# A nanobody interface on a secreted Pseudonocardiaceae protein

The surface covered by the nanobody lay on a secreted protein from Pseudonocardiaceae and consisted of a short stretch of strand and several neighbouring loops. The strand presented an arginine and an alanine, one loop carried a run of phenylalanine, methionine and proline, and another supplied a proline, a glycine and an asparagine.

Target sequence, possibly one domain of the protein: MRKAIMRGVTTTAVVGSMLALSPQIALAGGNSCYSPTATACNLNASGFPGNDLHVDADVHGSGTGKWGVVINGRLACGETLFDAAAPPQSWTCKFMPAGNVHAYVIGPQGPVSLTVRW

Starting nanobody (VHH) sequence: QVQLQESGGGLVQAGGSLRLSCAASGSISSILAMGWYRQAPGKEREFVATIGDGGYTNYADSVKGRFTISRDNAKNTVYLQMNSLKPEDTAVYYCAVRASYSGGGGRSKLYWGQGTQVTVSS

Backbone model:
């Protein structure tokens, strides 16, 4: 499903489209992580140009979830606390430094999911 | 917390130059990025330039080649050298700083200056 695949960019390798070399720079940057049973997951995404970074997160159970975004070894956005029982939520980290993104989500109970995108 | 003091705005003829400065002060643990946004009357605030603590820079396409961002880490100050100014550069320029502060638990926040007017006459 083309639209789902474009939205479901799950790895940096997806930029390898039909022809081995296509200037698919129009693809949004980012990455996702998901765990059906663990209480945390993390991800790495390279090539973030700075400025706005979008975060989607969900965890389960009762209590508090949290997520954080580390860029160039520093906590650049977060840690943000949220209700673990809430439906999936989205945030925007404004005016972020450029660099390689490492992000994580932790909750009281899985499944857990995290997406960063730009 | 963190305070930003902008300076260097003013009135200049087209083709001229201005240098904006923004000094960050207060309870600062680290500065992750500094930069500039601008807002012309009746328009949305737009990104101009950023410089990160690793020295990465990025510019809006409309200012590339004319504007140069730099920082003095000892003074926690960012500069925007604006050359070859055009009437469309007329705007209020806002300093933006993403920093963590003492007592913030390692968290960073985005801080804004009050803005400095740049007016480019033809």
């Amino acid at each position: 499903m083309r639209k789902a695949i474009m939205r479901g960019v799950t790895t940096t390798a997806v930029v390898g489209s039909m022809l081995a070399l296509s200037p698919q720079i129009a693809l949004a940057g980012g990455n996702s992580c998901y765990s059906p049973t663990a209480t945390a997951c993390n991800l790495n995404a390279s090539g973030f140009p700075g400025n706005d970074l979008h975060v989607d997160a969900d965890v389960h159970g009762s209590g508090t979830g949290k997520w954080g975004v580390v860029i160039n070894g520093r906590l650049a956005c977060g840690e943000t606390l949220f209700d673990a029982a809430a439906p999936p939520q989205s945030w925007t980290c404004k005016f972020m430094p450029a660099g390689n993104v490492h992000a994580y989500v932790i909750g009281p109970q899985g499944p857990v999911s995290l997406t960063v995108r730009w | 917390q963190v305070q930003l003091q902008e300076s260097g705005g003013g009135l200049v003829q087209a083709g001229g130059s201005l240098r904006l400065s923004c000094a960050a002060s207060g309870s600062i643990s680290s500065i992750l990025a500094m930069g500039w946004y601008r807002q012309a009357p009746g328009k949305e605030r737009e990104f101009v330039a950023t410089i990160g603590d690793g020295g990465y820079t990025n510019y809006a396409d409309s200012v590339k080649g004319r504007f140069t961002i730099s920082r003095d880490n000892a003074k926690n100050t960012v500069y925007l050298q604006m050359n070859s100014l055009k009437p469309e550069d007329t705007a209020v320029y806002y300093c933006a700083v993403r920093a963590s502060y003492s007592g913030g638990g390692g968290r960073s926040k985005l801080y804004w200056g009050q803005g400095t007017q740049v007016t480019v006459s033809s």

Residues were numbered sequentially along each chain, not by an antibody scheme. All structures and effects described here came from computation, and none from experiment. A script chose the swaps, and each candidate was built on and compared with the current lead, the best design up to that point.

## CDR1 and CDR2 against the phenylalanine loop and the strand

Had the binder taken on Ala33Arg+Leu110Gln, the predicted result would have been a large loss of binding. In the starting design, Ala33 of CDR1 rested against target Phe95 and Pro97, and Leu110 of CDR3 lay against target Lys94 and Phe95. The candidate could not be placed reliably on the target. Charged or polar groups probably suited this largely nonpolar patch poorly, although the effects of the two swaps could not be separated.

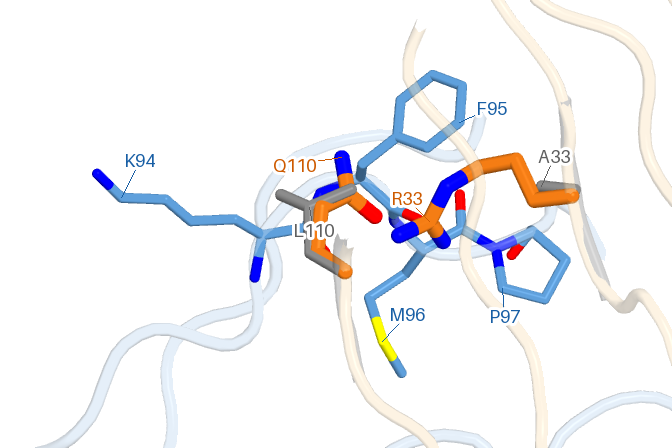
Ala33Arg+Leu110Gln is overlaid on the earlier design's pose, with old side chains in gray, new ones in orange, and target Lys94, Phe95, Met96 and Pro97 in blue. These views use one predicted model apiece and draw its polar contacts as dashes; the description keeps to bonds found in a majority of the models.

Asp53Thr was examined next, and the prediction was essentially no change in binding. Asp53 of CDR2 had formed a salt bridge with target Arg74, whereas threonine made no persistent contact, and binder Tyr56 came to rest on target Pro49. The ion pair may have been worth little, as is common where water competes for the charges, or the new contact may have offset its loss. The starting design remained the lead.

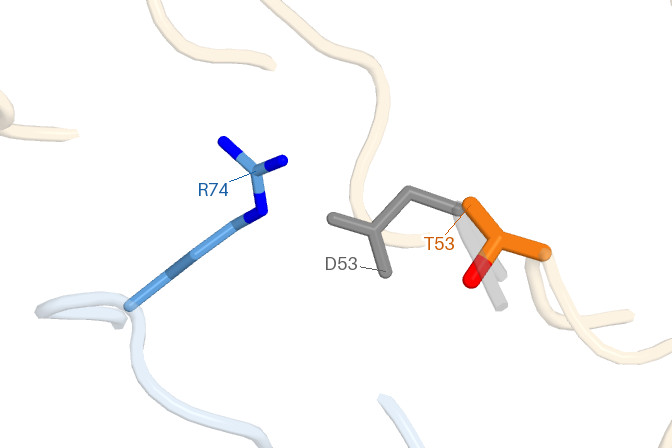
Asp53Thr is shown beside target Arg74.

With Ala33Thr, the candidate ranked below the current lead in predicted binding. Alanine's contacts with target Phe95 and Pro97 gave way to an uncertain binding mode. Threonine adds a hydroxyl and a branch close to the backbone, so this single swap suggested that the site accommodated a methyl group better than anything bulkier.

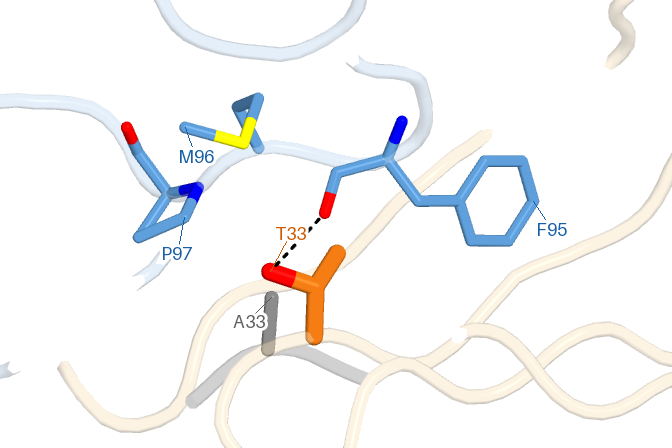
Ala33Thr is shown with target Phe95, Met96 and Pro97.

## CDR3 and its neighbours along the target backbone

Carrying Ser108Phe, the binder was expected to attach much less firmly. Ser108 of CDR3 had been hydrogen-bonded to the backbone of target Ala76, and no dependable pose emerged with phenylalanine. The aromatic side chain lacks a hydroxyl and was plausibly too large for so close an approach to the strand.

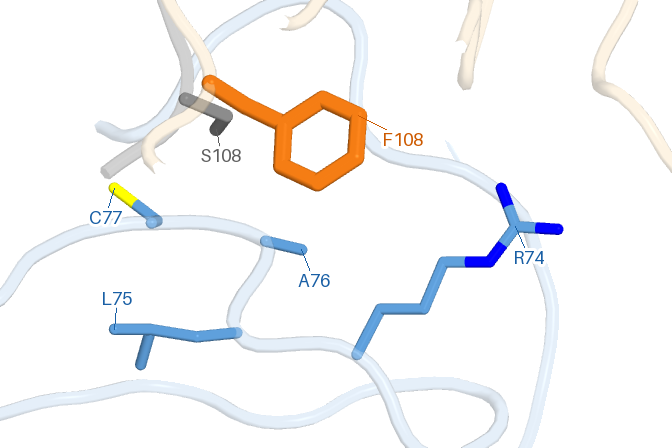
Ser108Phe is shown with target Arg74, Leu75, Ala76 and Cys77.

Had Ala33Ile+Arg107Asp been adopted, the computed result would have been a steep fall in binding. Binder Ala33 had touched target Phe95 and Pro97, and Arg107 of CDR3 had made a hydrogen bond to the backbone of target Glu79. The new contacts could not be assigned with confidence. Isoleucine may have crowded the loop, and aspartate may have been repelled by the target's glutamate, but neither swap was tested alone.

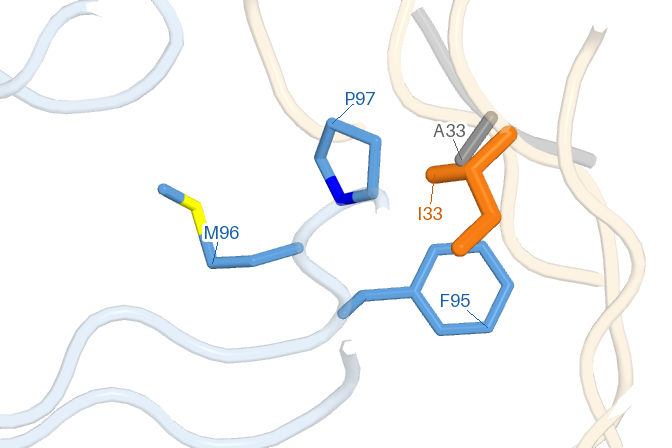
The Ala33Ile swap is shown with target Phe95, Met96 and Pro97.

For Gly35Pro+Val97Ile, the prediction was greatly reduced binding. Gly35 of CDR1 and Val97 of CDR3 had only grazed target Phe95, so direct contacts did little to explain why the candidate found no well-defined pose. Proline restricts the backbone and removes an amide hydrogen, which could have distorted the nanobody beneath its binding face. A contribution from the larger isoleucine was not excluded.

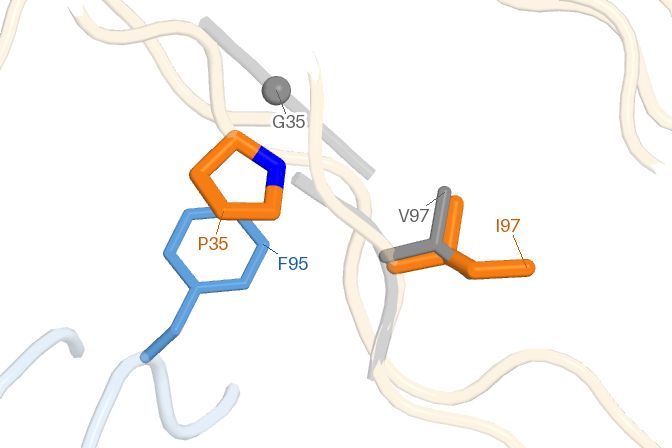
Gly35Pro+Val97Ile is superimposed on the earlier design's pose near target Phe95.

With Arg98Tyr, predicted binding ranked far below that of the current lead. Arg98 of CDR3 had formed hydrogen bonds to the backbone of target Ala76, Lys94 and Phe95 while lying against target Phe95 and Met96. The tyrosine candidate had no trustworthy placement. Arginine combines a flexible, nonpolar stem with a tip that can donate hydrogen bonds in several directions, and a rigid phenol probably could not bridge strand and loop in the same way.

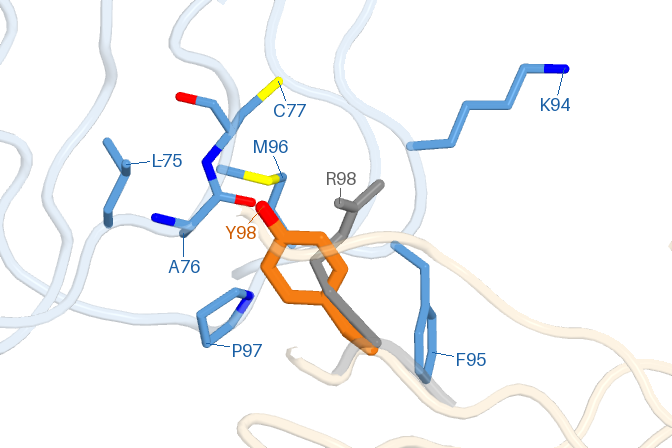
Arg98Tyr is laid onto the earlier design's pose among target Leu75 to Cys77 and Lys94 to Pro97.

Carrying Tyr56Ser+Arg98Asn, the binder was modelled as holding on far more weakly. The swaps removed the CDR2 ring that had rested on target Ala98 and shortened the CDR3 side chain that had reached the target backbone, leaving the pose unresolved. Asparagine can donate hydrogen bonds but probably lacked the reach. That reading agreed with the preceding candidate, although the serine's share remained unknown.

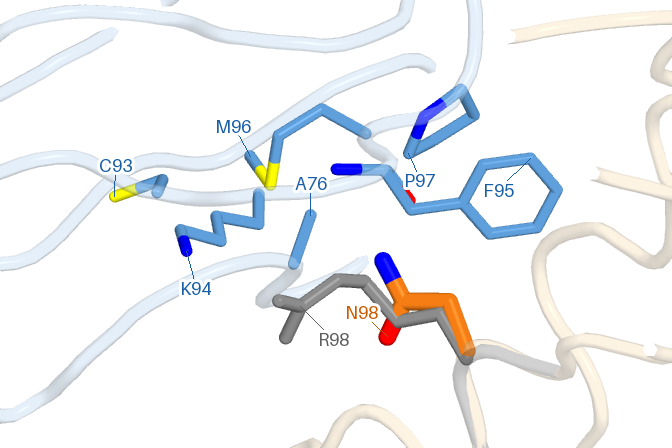
The Arg98Asn swap is overlaid on the earlier design's pose with target Ala76 and Cys93 to Pro97.

Had the binder acquired Leu110Ser, a large loss of binding would have been expected. Leucine had lain against target Lys94 and Phe95, and with serine the complex could not be modelled confidently. A small polar side chain presumably could not cover the phenyl ring or the hydrocarbon part of the lysine. The starting design was still the current lead.

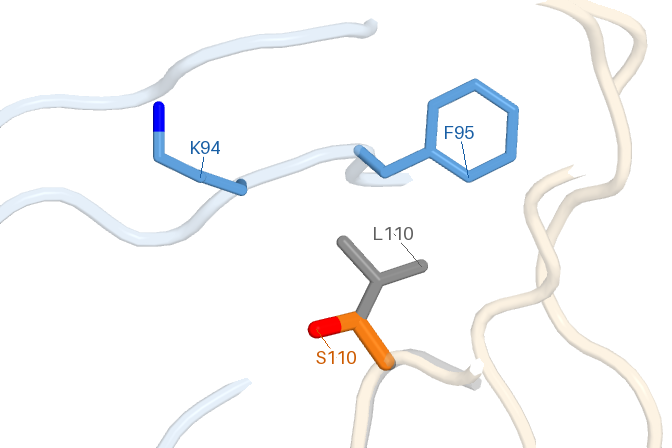
Leu110Ser is shown with target Lys94 and Phe95.

## CDR1 from the target's arginine to its phenylalanine

Ser30Trp was then assessed, and the prediction was enhanced binding. Ser30 of CDR1 had scarcely reached target Arg74, whereas tryptophan packed against it. Binder Asp53 lost its salt bridge to that arginine, and binder Tyr56 gained contact with target Pro49. An indole offers arginine a broad, electron-rich face, so packing with some cation–π character may have outweighed the lost ion pair. This candidate became the current lead.

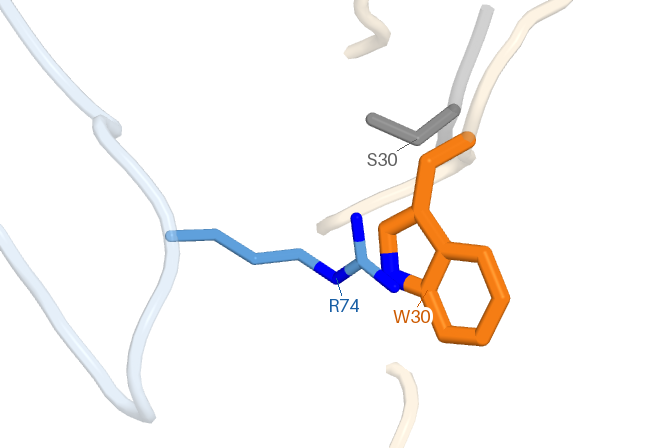
Ser30Trp is shown beside target Arg74.

With Ala33Pro, the candidate fell far below the new lead in computed binding. No reliable arrangement replaced the fit of alanine against target Phe95 and Pro97. Proline is compact and nonpolar, so the likely difficulty was its ring, which constrains the backbone and may have changed the shape of CDR1.

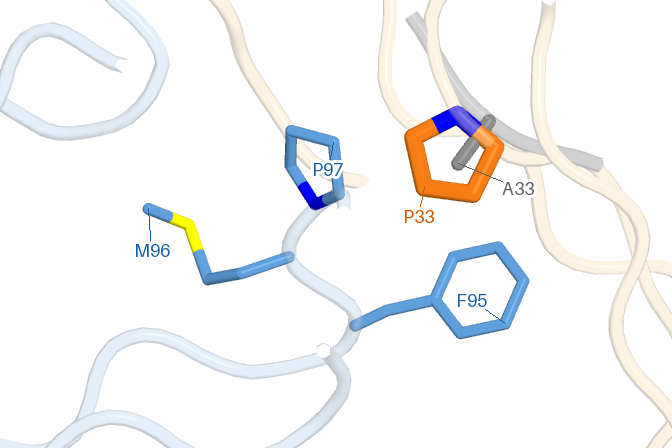
Ala33Pro is shown with target Phe95, Met96 and Pro97.

Carrying Gly35Trp, the binder was predicted to attach far less firmly. Glycine had made only marginal contact with target Phe95, and the tryptophan candidate could not be positioned with confidence. The absence of a side chain here probably left room for the target's ring, in which case sparse contact did not signify spare space.

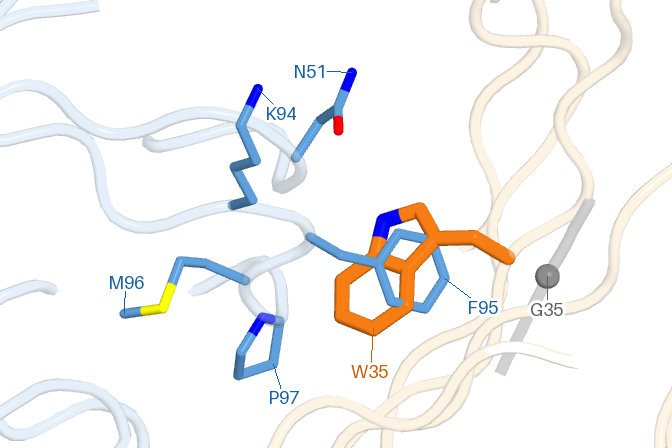
Gly35Trp is superimposed on the earlier design's pose with target Asn51 and Lys94 to Pro97.

## CDR2 and the residues around the target's loops

Had the binder taken on Thr50Met+Ala96Pro, the modelled result would have been a large improvement in binding. Thr50 of CDR2 had contacted target Phe95, and methionine kept that contact while extending to target Gly50 and Asn51. In CDR3, Pro96 lay against target Phe95 as alanine had. Binder Asp53 also gained a hydrogen bond to target Asn72, while binder Tyr56 left target Pro49. The flexible methionine may have filled space between the loops, and proline may have stiffened the base of CDR3, but neither could be credited alone. Both were carried forward with Trp30.

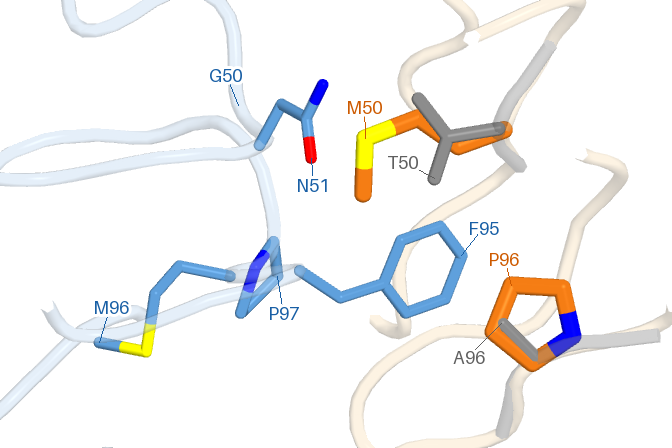
Thr50Met+Ala96Pro is shown with target Gly50, Asn51, Phe95, Met96 and Pro97.

For Asp53Phe, the prediction was sharply reduced binding. The hydrogen bond to target Asn72 disappeared and the phenyl ring found no stable partner, although binder Tyr56 regained target Pro49. Threonine had been tolerated here in the starting design. Either aspartate mattered more once it engaged the target's asparagine, or a large hydrophobic group was costlier than a small polar one at this polar edge.

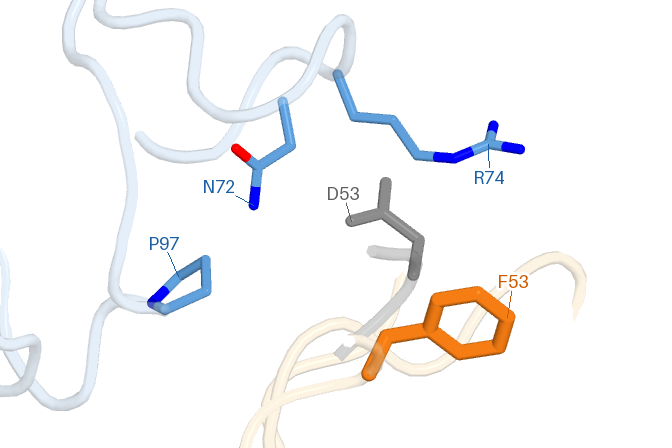
Asp53Phe is shown with target Asn72, Arg74 and Pro97.

With Ala33Leu, the candidate was predicted to rank below the current lead as a binder. Leucine retained target Phe95 and Pro97 and added target Met96. Binder Leu32 gained contact with target Arg74, and binder Arg107 met target Leu75 and formed a salt bridge with target Glu79. However, the bond from binder Asp53 to target Asn72 was lost. The larger side chain may have shifted the binder into a poorer fit that the added contacts did not repay.

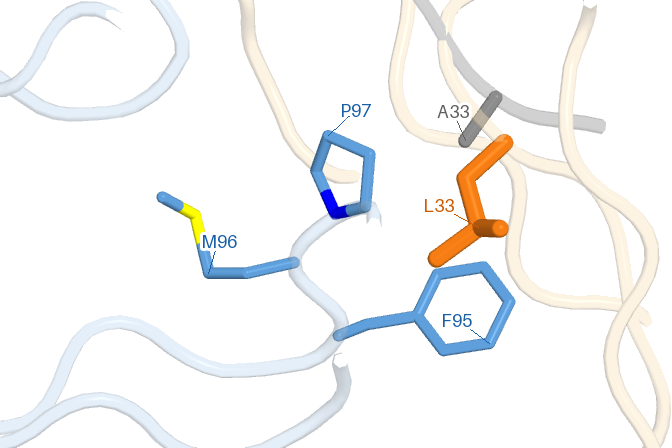
Ala33Leu is shown against target Phe95, Met96 and Pro97.

Carrying Asn58Val, the binder was expected to attach less firmly. Asn58 of CDR2 had been hydrogen-bonded to the backbone of target Pro49, which valine merely brushed. Binder Met50 exchanged target Gly50 for Met96, and binder Asp53 lost target Asn72, while binder Leu32 and Tyr56 gained target Arg74 and Pro97, respectively. The extra packing apparently did not make up for the missing hydrogen bonds.

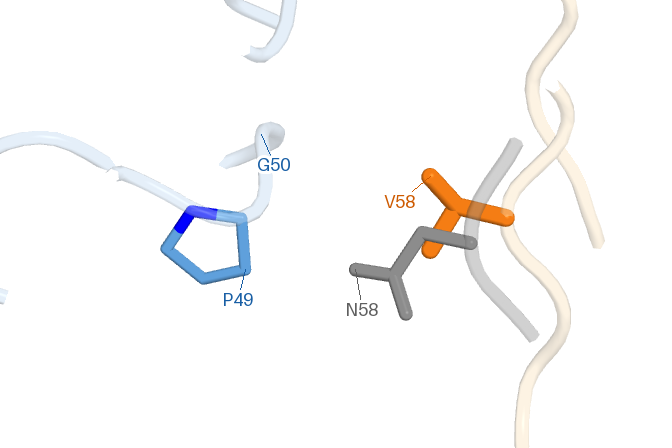
Asn58Val is shown with target Pro49 and Gly50.

Had Met34Leu+Arg98Gln been adopted, the predicted result would have been a severe loss of binding. Met34 of CDR1 had hardly touched target Phe95, whereas binder Arg98 had linked the target's strand and loop, and the candidate gave no convincing pose. The shorter, uncharged glutamine was the likelier cause, given the other swaps at that position, though leucine could also have disturbed the nanobody's core.

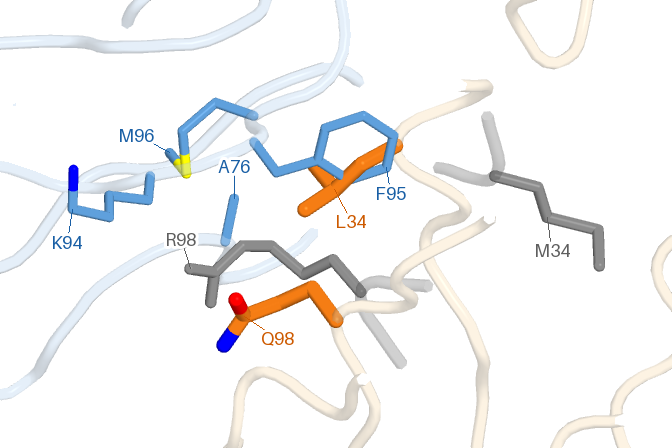
Met34Leu+Arg98Gln is laid onto the earlier design's pose with target Ala76, Lys94, Phe95 and Met96.

Tyr56Val was evaluated, and the prediction was stronger binding. Valine rested on target Ala98 just as tyrosine had, so the contacts did not explain the gain. A compact nonpolar side chain may simply have matched the target's small methyl group better. The swap was incorporated into the current lead.

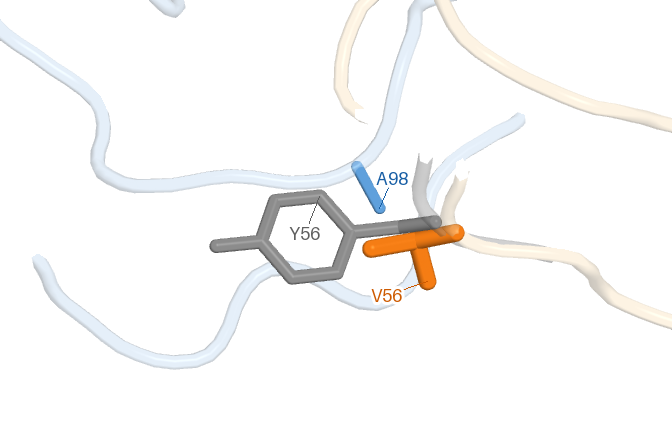
Tyr56Val is shown beside target Ala98.

With Asn58Tyr, computed binding ranked below that of the current lead. Tyrosine spread across target Pro49, Gly50 and Asn51 but gave up the hydrogen bond to the target backbone, and binder Asp53 again lost target Asn72. As with valine at this position, packing seemed a poor substitute for the polar contacts.

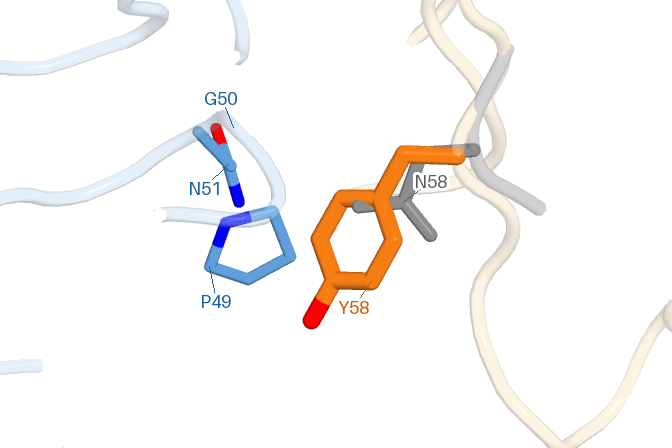
Asn58Tyr is shown with target Pro49, Gly50 and Asn51.

## The interface as a whole

The best design carried Ser30Trp+Thr50Met+Tyr56Val+Ala96Pro. It ranked far above the starting nanobody in predicted binding, and its interface was modelled with confidence.

Final sequence: QVQLQESGGGLVQAGGSLRLSCAASGSISWILAMGWYRQAPGKEREFVAMIGDGGVTNYADSVKGRFTISRDNAKNTVYLQMNSLKPEDTAVYYCPVRASYSGGGGRSKLYWGQGTQVTVSS

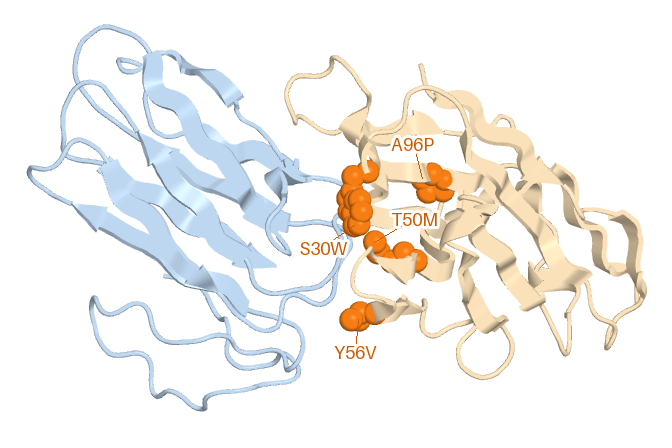
The final complex is shown with the target in pale blue, the binder in pale orange, and the side chains that differ from the start as orange spheres.

The predictions favored a close, mostly nonpolar enclosure for target Phe95, formed by binder Ala33, Tyr37, Met50, Pro96, Leu110 and the stem of Arg98, with Met50 and Pro96 supported only as a pair. Around it, they favored hydrogen bonds to the target backbone from binder Arg98, Ser108 and Asn58, accompanied by bonds from binder Tyr37 and Asp53 to target Asn51 and Asn72, respectively. At the edges, they preferred tryptophan at binder position 30 against target Arg74 and the compact valine at position 56 against target Ala98.

They disfavored added bulk or proline at binder positions 33 and 35, polar residues at 110, phenylalanine at 53 or 108, and every replacement tried for Arg98, although several of these swaps were seen only in combination. Extra packing was also disfavored where it came at the cost of existing hydrogen bonds.